Reshaping a helical minibinder against rat TIFA

The surface that the binder covered on rat TIFA (TRAF-interacting protein with FHA domain-containing protein A) was built from a short helical segment, a neighboring loop, and a strand with the residues just beyond it. It offered hydrophobic side chains, exposed backbone groups and some positive charge. All structures and binding effects described here were predicted by computation, and none was measured.

Target sequence: MSTFEDADTEETVTCLQMTIYHPGQLQSGIFKSIRFCSKEKFPSIEVVKFGRNSNMCQYTFQDKQVSRVQFALQPFKQFNSSVLSFEIKNMSKKTSLMVDNQELGYLNKMDLPYKCMLRFGEYQFLLQKEDGESVESFETQFILSPRPLLQENNWPTQSPIPEDGVYSSYFTHRSSPAEMDENEL

Starting binder sequence: SPFDFFRDQFKGAETDEEKVFMLRYLIELVSDSPIAAAFREMIKEGESYDEVFSLLIEALKEQEKREAASQ

Modelled complex:
Amino acid sequence: MSTFEDADTEETVTCLQMTIYHPGQLQSGIFKSIRFCSKEKFPSIEVVKFGRNSNMCQYTFQDKQVSRVQFALQPFKQFNSSVLSFEIKNMSKKTSLMVDNQELGYLNKMDLPYKCMLRFGEYQFLLQKEDGESVESFETQFILSPRPLLQENNWPTQSPIPEDGVYSSYFTHRSSPAEMDENEL
Amino acid sequence: SPFDFFRDQFKGAETDEEKVFMLRYLIELVSDSPIAAAFREMIKEGESYDEVFSLLIEALKEQEKREAASQ
Repeated sequence: MSTFEDADTEETVTCLQMTIYHPGQLQSGIFKSIRFCSKEKFPSIEVVKFGRNSNMCQYTFQDKQVSRVQFALQPFKQFNSSVLSFEIKNMSKKTSLMVDNQELGYLNKMDLPYKCMLRFGEYQFLLQKEDGESVESFETQFILSPRPLLQENNWPTQSPIPEDGVYSSYFTHRSSPAEMDENEL
Repeated sequence: SPFDFFRDQFKGAETDEEKVFMLRYLIELVSDSPIAAAFREMIKEGESYDEVFSLLIEALKEQEKREAASQ
């Protein structure tokens, strides 16, 4: 007679769901190497790198605007934690990585929130982490969005800072009007 | 072309869930709401995913032609 059992003997794993958008996603082939919807499993020691170079990255984008390694997700387990966490690190000298409102320069890093928006160049990723019981492995899943993920017209800026002097650097009406460069290709 | 991308994703799908994901993604690109609703109904009624995919691609090609002609 089996006294123990448990409905559920299989451990769930942490899943990083990444919903992605790029305005050229359908015409430029940039996501040719990405499989959407399916889940891919990794051991928790694996660093997941994103970039243009298929020898250096687990996920590649066919896009010359992307650095050879653009950013990395490093899994880790905090002391005494029962869940797997991730650190995100910008690996690109060419572009900053925005994580929500926080800007990461080259080699800067932060702990990945449970839900956050990543942006670099024209790429938009909505990352959502769903914890699992195991800390030995995790999964990734890519979802392709048919529409831009950022639809807010403007982000509230905290109190304006006088442009002039004492505090510089704040503007209520805009920071740079002439943003359109013909160099964008 | 985007149609090559869609074909590669659909051909590579290993599960019905992956196929349905791509079909639903393509339906979101259909501009004509009655046509999109018809495709959703075909999936719900259990039509062959390969057949629905082929019809969706043709509908999107026609849509692209009409939009290019109006631009």

The 71-residue binder met this surface with its first two helices. On the first, Pro2 and Phe6 rested against target Leu26, and Phe5 against target Phe31, Phe36 and Leu144. The second helix lay across target Cys37 and the stretch from Ile143 to Pro146, and its Glu28 formed a salt bridge with target Arg147. Each variant was made from, and compared with, the best design so far, called the template. Swaps always refer to binder residues.

The first variant carried Ala13Leu, in the loop between these helices, where alanine only grazed target Arg35. Computed binding went down sharply. No reliable pose emerged, and the slight original contact did not explain so large an effect.

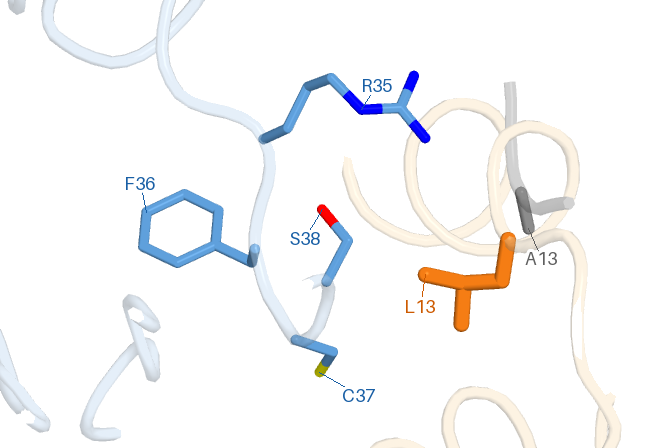
Ala13Leu beside target Arg35 to Ser38, with the old side chain gray, the new one orange and target residues blue. Here and below, any dashes link polar atoms that lie close in one sampled model; only those that persist from model to model count as bonds in the text.

Gln9Asp altered a first-helix residue that hydrogen-bonded to the backbone of target Ile34 and Phe36 and, through its own backbone, to target Arg35. The swap was predicted to destabilize the complex severely. The binder could not be placed with confidence. Aspartate is shorter than glutamine and has no side-chain hydrogen to donate, so it probably could not pair with the target backbone in the same way.

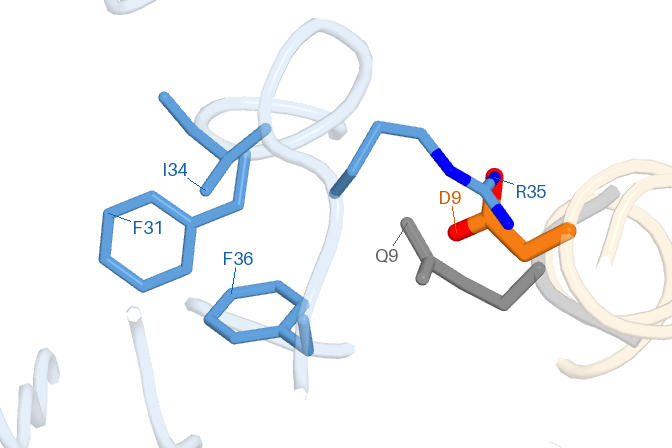
Gln9Asp, overlaid on the template pose, near target Phe31 and Ile34 to Phe36.

On the second helix, Phe21Met replaced a ring that lay against target Phe36, Cys37, Ile143 and Leu144. This variant was expected to be a much stronger binder and became the template. Methionine kept only the contacts with Cys37 and Ile143, while binder Glu17 left Cys37 and binder Glu18 lost its hydrogen bond to target Ser38. The contacts alone did not account for the gain, but a flexible hydrophobic chain may have fitted here more easily than a rigid ring.

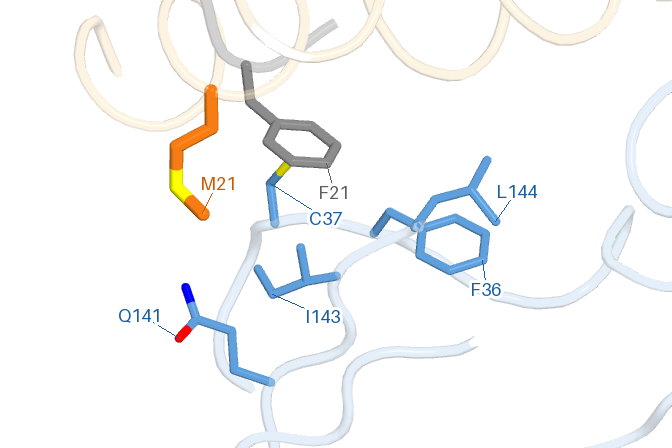
Phe21Met with target Phe36, Cys37, Ile143 and Leu144.

Tyr25Phe removed a hydroxyl group one turn farther along. The tyrosine had hydrogen-bonded to target Gln25 and leaned on target Leu144, Ser145 and Pro146. Computed binding went up, and Phe25 joined Met21 in the template. The ring gave up the hydrogen bond, kept its packing and also reached target Leu26, suggesting that nonpolar contact mattered more here than a polar link.

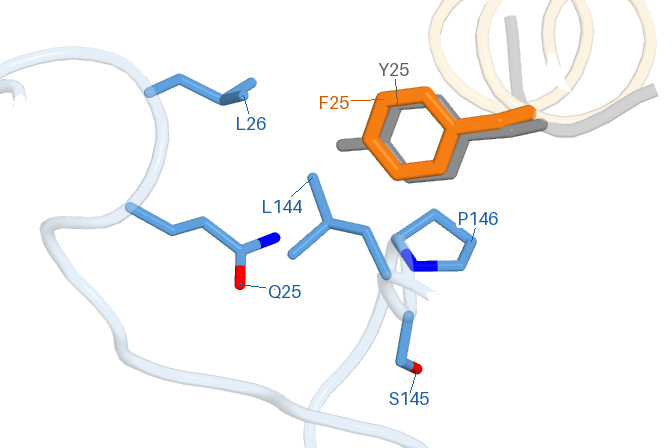
Tyr25Phe among target Gln25, Leu26 and Leu144 to Pro146.

Asp8Glu and Met21Arg were tried together. Asp8 had made a backbone hydrogen bond to target Arg35, and Met21 had touched target Cys37. The pair was predicted to destabilize the complex greatly, although both contacts survived. Placing a charge beside the hydrophobic strand was a plausible cost, but the two effects could not be separated.

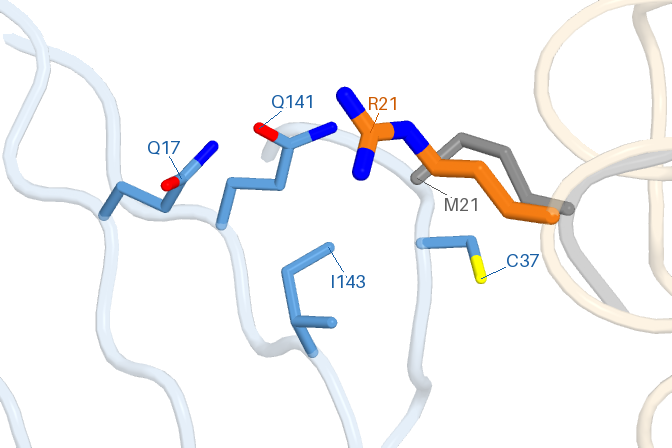
Met21Arg near target Cys37, Gln141 and Ile143.

Glu18Gln neutralized a second-helix side chain lying against target Cys37 and Ser38. The variant was expected to be a weaker binder. Glutamine kept these contacts, but binder Gly12 lost its backbone hydrogen bond to target Arg35, and binder Phe25 left target Leu26. The negative charge may have been useful near target Lys39, though no salt bridge was seen.

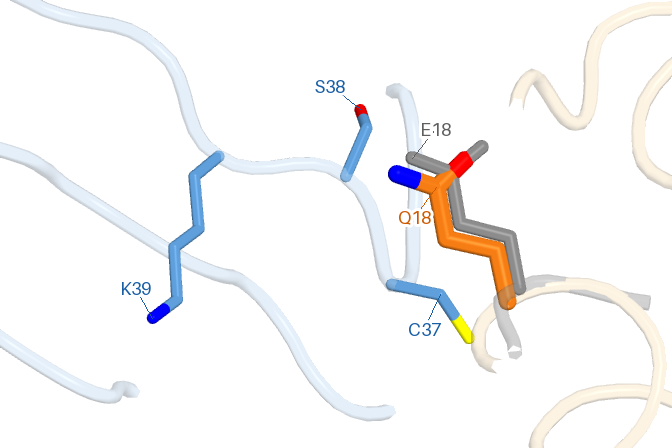
Glu18Gln beside target Cys37, Ser38 and Lys39.

Another variant combined Asp8Ser with Gln9Glu. Both original residues had bonded to target Arg35 through their backbones, and Gln9 also held the backbone of target Ile34 and Phe36. Computed binding fell steeply, leaving no trustworthy pose. Glutamate has the length of glutamine without its donor group, which could explain the loss, although the serine may have contributed.

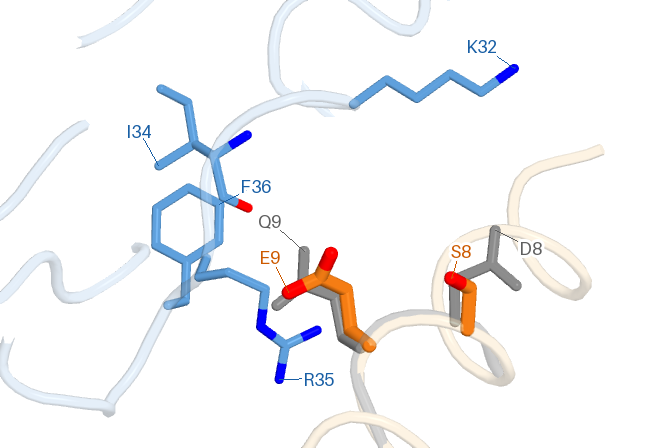
Asp8Ser and Gln9Glu, overlaid on the template pose, near target Lys32 and Ile34 to Phe36.

Gly12Glu added a side chain at the end of the first helix, where the glycine backbone bonded to target Arg35. A much weaker binder was predicted. That bond remained, but binder Asp8 lost its own bond to Arg35. Elsewhere, binder Phe6 replaced Phe5 against target Leu144, binder Met21 reached target Ile143, and binder Leu29 moved from target Leu26 to Pro146. Glycine permits backbone angles that other residues resist, so the swap may have strained the end of the helix.

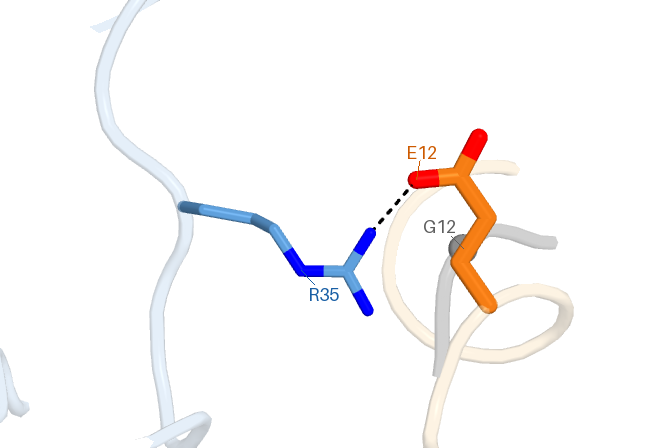
Gly12Glu beside target Arg35.

Glu18Asp and Phe25His together changed the residue against target Cys37 and Ser38 and the ring against target Leu26 and Leu144 to Pro146. They were predicted to destabilize the complex markedly. With the pose uncertain, neither the shorter acid nor the more polar ring could be singled out as the cause.

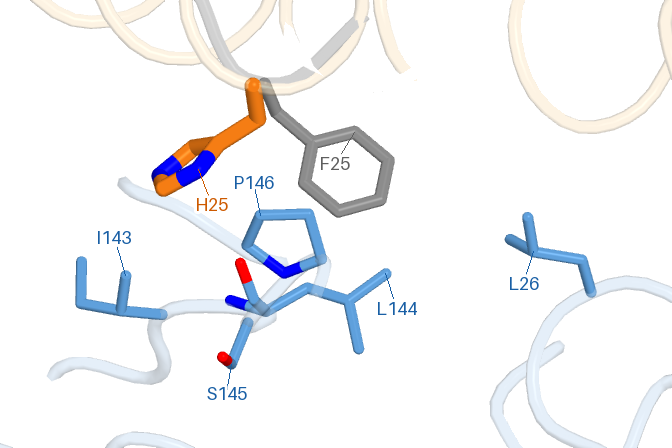
Phe25His, overlaid on the template pose, near target Leu26 and Ile143 to Pro146.

Gln9Phe put an aromatic ring in place of the amide that bonded to the backbone of target Ile34 and Phe36. Computed binding dropped a long way, and no dependable arrangement was found. A phenyl ring cannot supply those hydrogen bonds, and added hydrophobic bulk apparently did not compensate.

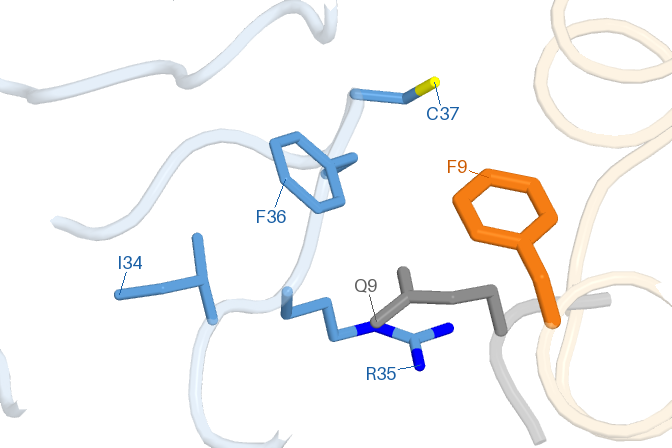
Gln9Phe next to target Ile34 to Cys37.

Leu29Tyr enlarged a second-helix residue that rested on target Leu26. The result was expected to be a far weaker binder. Tyrosine lay against target Pro146 and hydrogen-bonded to its backbone, but the whole binder shifted and its Phe25 lost touch with Leu26. The new bond seemed to come at the expense of the overall fit.

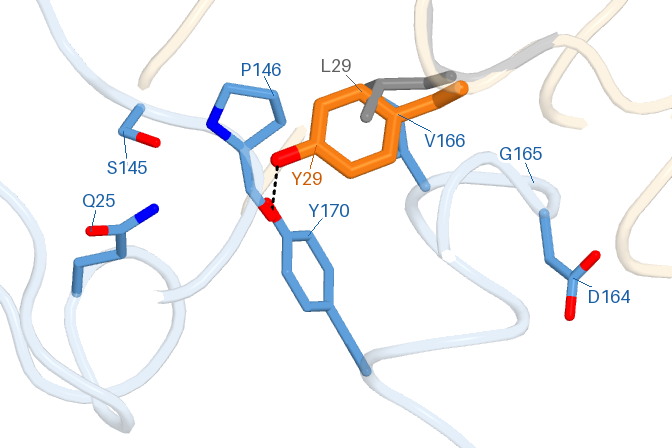
Leu29Tyr near target Gln25, Ser145 and Pro146, with the template binder overlaid on the new pose.

Phe25Glu exchanged the ring against target Leu26 and Leu144 to Pro146 for an acid. Computed binding went down heavily. Glutamate only brushed target Cys37, Ile143 and Leu144. Binder Leu29 gained a contact with target Pro146, and binder Gly12 lost its bond to target Arg35. The charged group was probably a poor cover for this largely nonpolar patch.

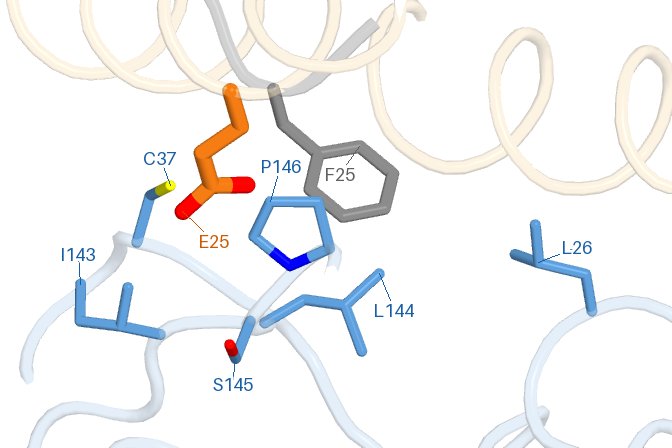
Phe25Glu with target Leu26, Cys37 and Ile143 to Pro146.

Met21Gly removed the side chain that rested on target Cys37. This was predicted to destabilize the complex substantially. Glycine hardly reached Cys37, the binder moved, and its Leu29 came away from target Leu26. Lost packing and the poor helix-forming tendency of glycine were both likely causes.

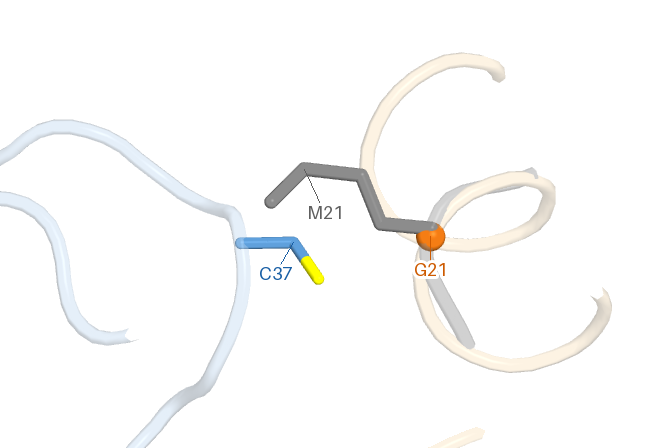
Met21Gly by target Cys37, with the template binder overlaid on the new pose.

Ala13Gln introduced a longer, polar side chain where alanine skimmed target Arg35. The variant was expected to bind much more weakly and had no well-defined pose. As with leucine at this position, the contacts gave no clear reason.

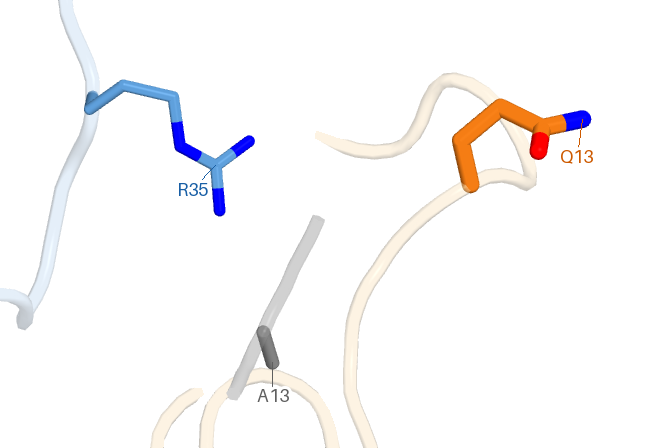
Ala13Gln, overlaid on the template pose, beside target Arg35.

Gln9Tyr and Gly12Tyr placed large rings at two positions that had hydrogen-bonded to the target loop from Ile34 to Phe36. Computed binding declined sharply, and the binder's placement became unreliable. Changes at each position had already been costly alone, so either or both could have been responsible.

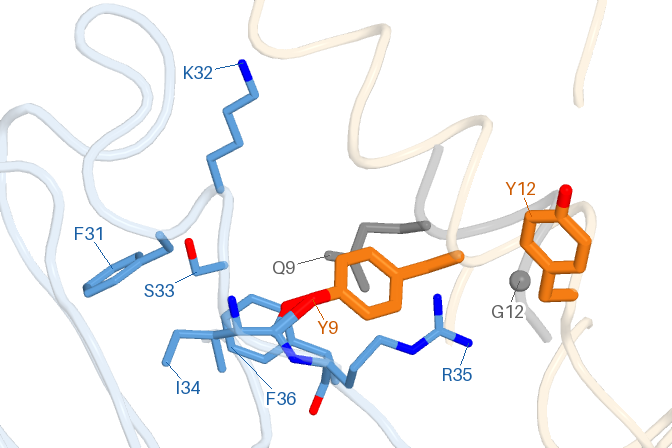
Gln9Tyr and Gly12Tyr along target Phe31 to Phe36.

Ala13Leu was then paired with Met22Trp. Ala13 had only light contact with target Arg35, while Met22, on the second helix, touched target Cys37. The pair was predicted to stabilize the complex, and both swaps entered the template. Tryptophan spread across target Phe36, Cys37 and Leu144, and leucine lightly skirted target Arg35 to Ser38. Binder Met21 gained target Ile143, whereas binder Gly12 lost its bond to Arg35 and binder Phe25 left target Leu26. The broad indole ring may have covered hydrophobic surface once reached by Phe21. However, Met22Trp was never tried alone, and Ala13Leu had been tried alone only in the starting design, so the gain belonged to the pair.

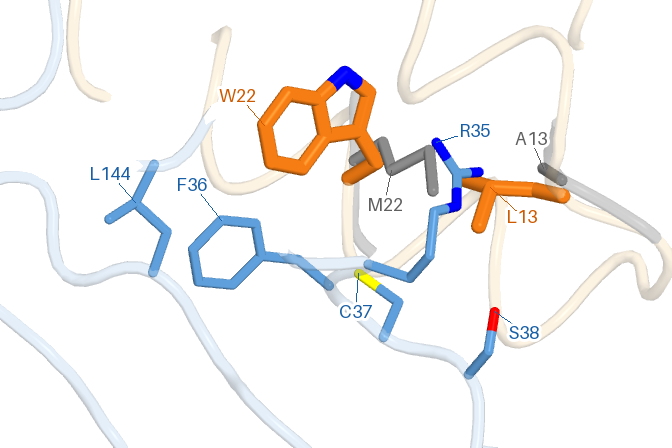
Ala13Leu and Met22Trp with target Arg35 to Ser38 and Leu144.

Phe25His was next made by itself, at the ring that now lay on target Leu144, Ser145 and Pro146. Computed binding went down. Histidine still touched Leu144 and Pro146 and added a hydrogen bond to the Leu144 backbone, while binder Leu29 lost target Leu26. As with tyrosine, a hydrogen bond apparently did not repay the cost of a more polar ring.

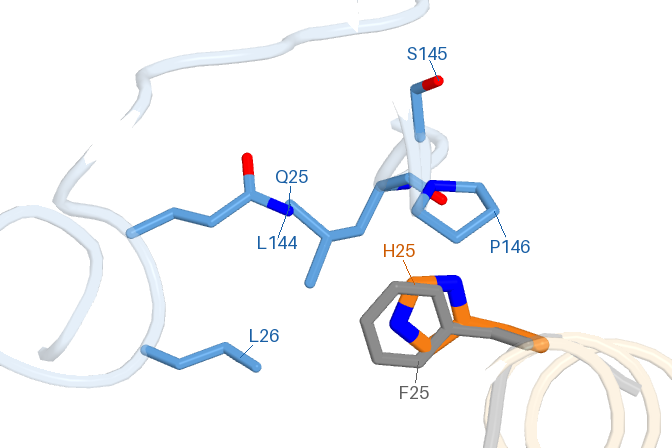
Phe25His among target Gln25, Leu26 and Leu144 to Pro146.

Ser70Asn changed a fourth-helix residue that had no lasting contact with the target. Computed binding was essentially unchanged, and the template was retained. Asparagine made no persistent contact either, as might be expected away from the interface.

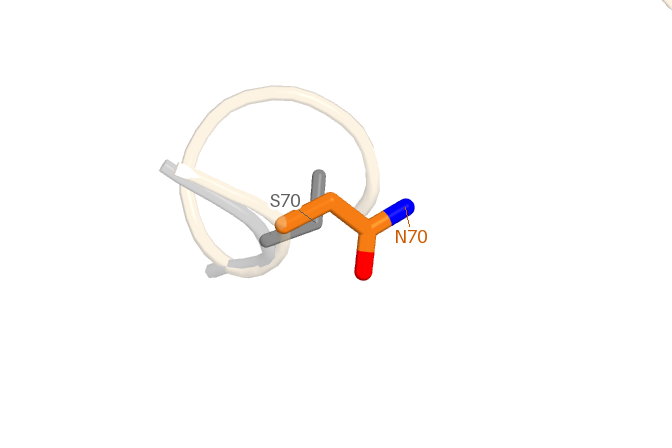
Ser70Asn, with no target residue close enough to be drawn.

The best design overall therefore carried Ala13Leu, Phe21Met, Met22Trp and Tyr25Phe. It was expected to be a much stronger binder than the starting design, and its interface was modelled with confidence.

Final binder sequence: SPFDFFRDQFKGLETDEEKVMWLRFLIELVSDSPIAAAFREMIKEGESYDEVFSLLIEALKEQEKREAASQ

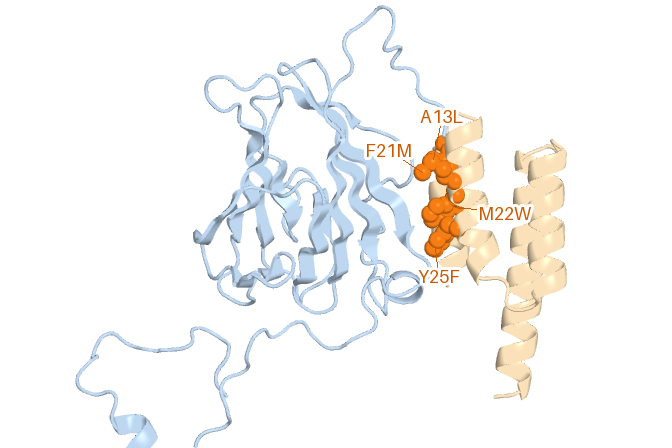
The final complex, with the target pale blue, the binder pale orange and the side chains that differ from the start as orange spheres.

For this target, the predictions favored a polar anchor surrounded by well-fitted hydrophobic packing. The anchor was binder Gln9, whose amide paired with the backbone of target Ile34 and Phe36, supported by backbone bonds from binder Asp8 and Gln9 to target Arg35. The packing called for flexible methionine at binder position 21 against target Cys37 and Ile143, and phenylalanine at position 25 against target Leu144 to Pro146. Tryptophan at 22, over target Phe36, Cys37 and Leu144, was favored together with leucine at 13. Glutamate was preferred at 18, glycine at 12, and leucine at 29 against target Leu26. Binder Pro2, Phe5, Phe6 and the Glu28 salt bridge to target Arg147 also remained in the interface, though none was varied.

The predictions argued against acids or aromatic rings at binder position 9, large side chains at 12, loss of the hydrophobic chain at 21, polar or charged groups at 25, and tyrosine at 29. Enlarging position 13 without another change was also disfavored in both templates where it was tried.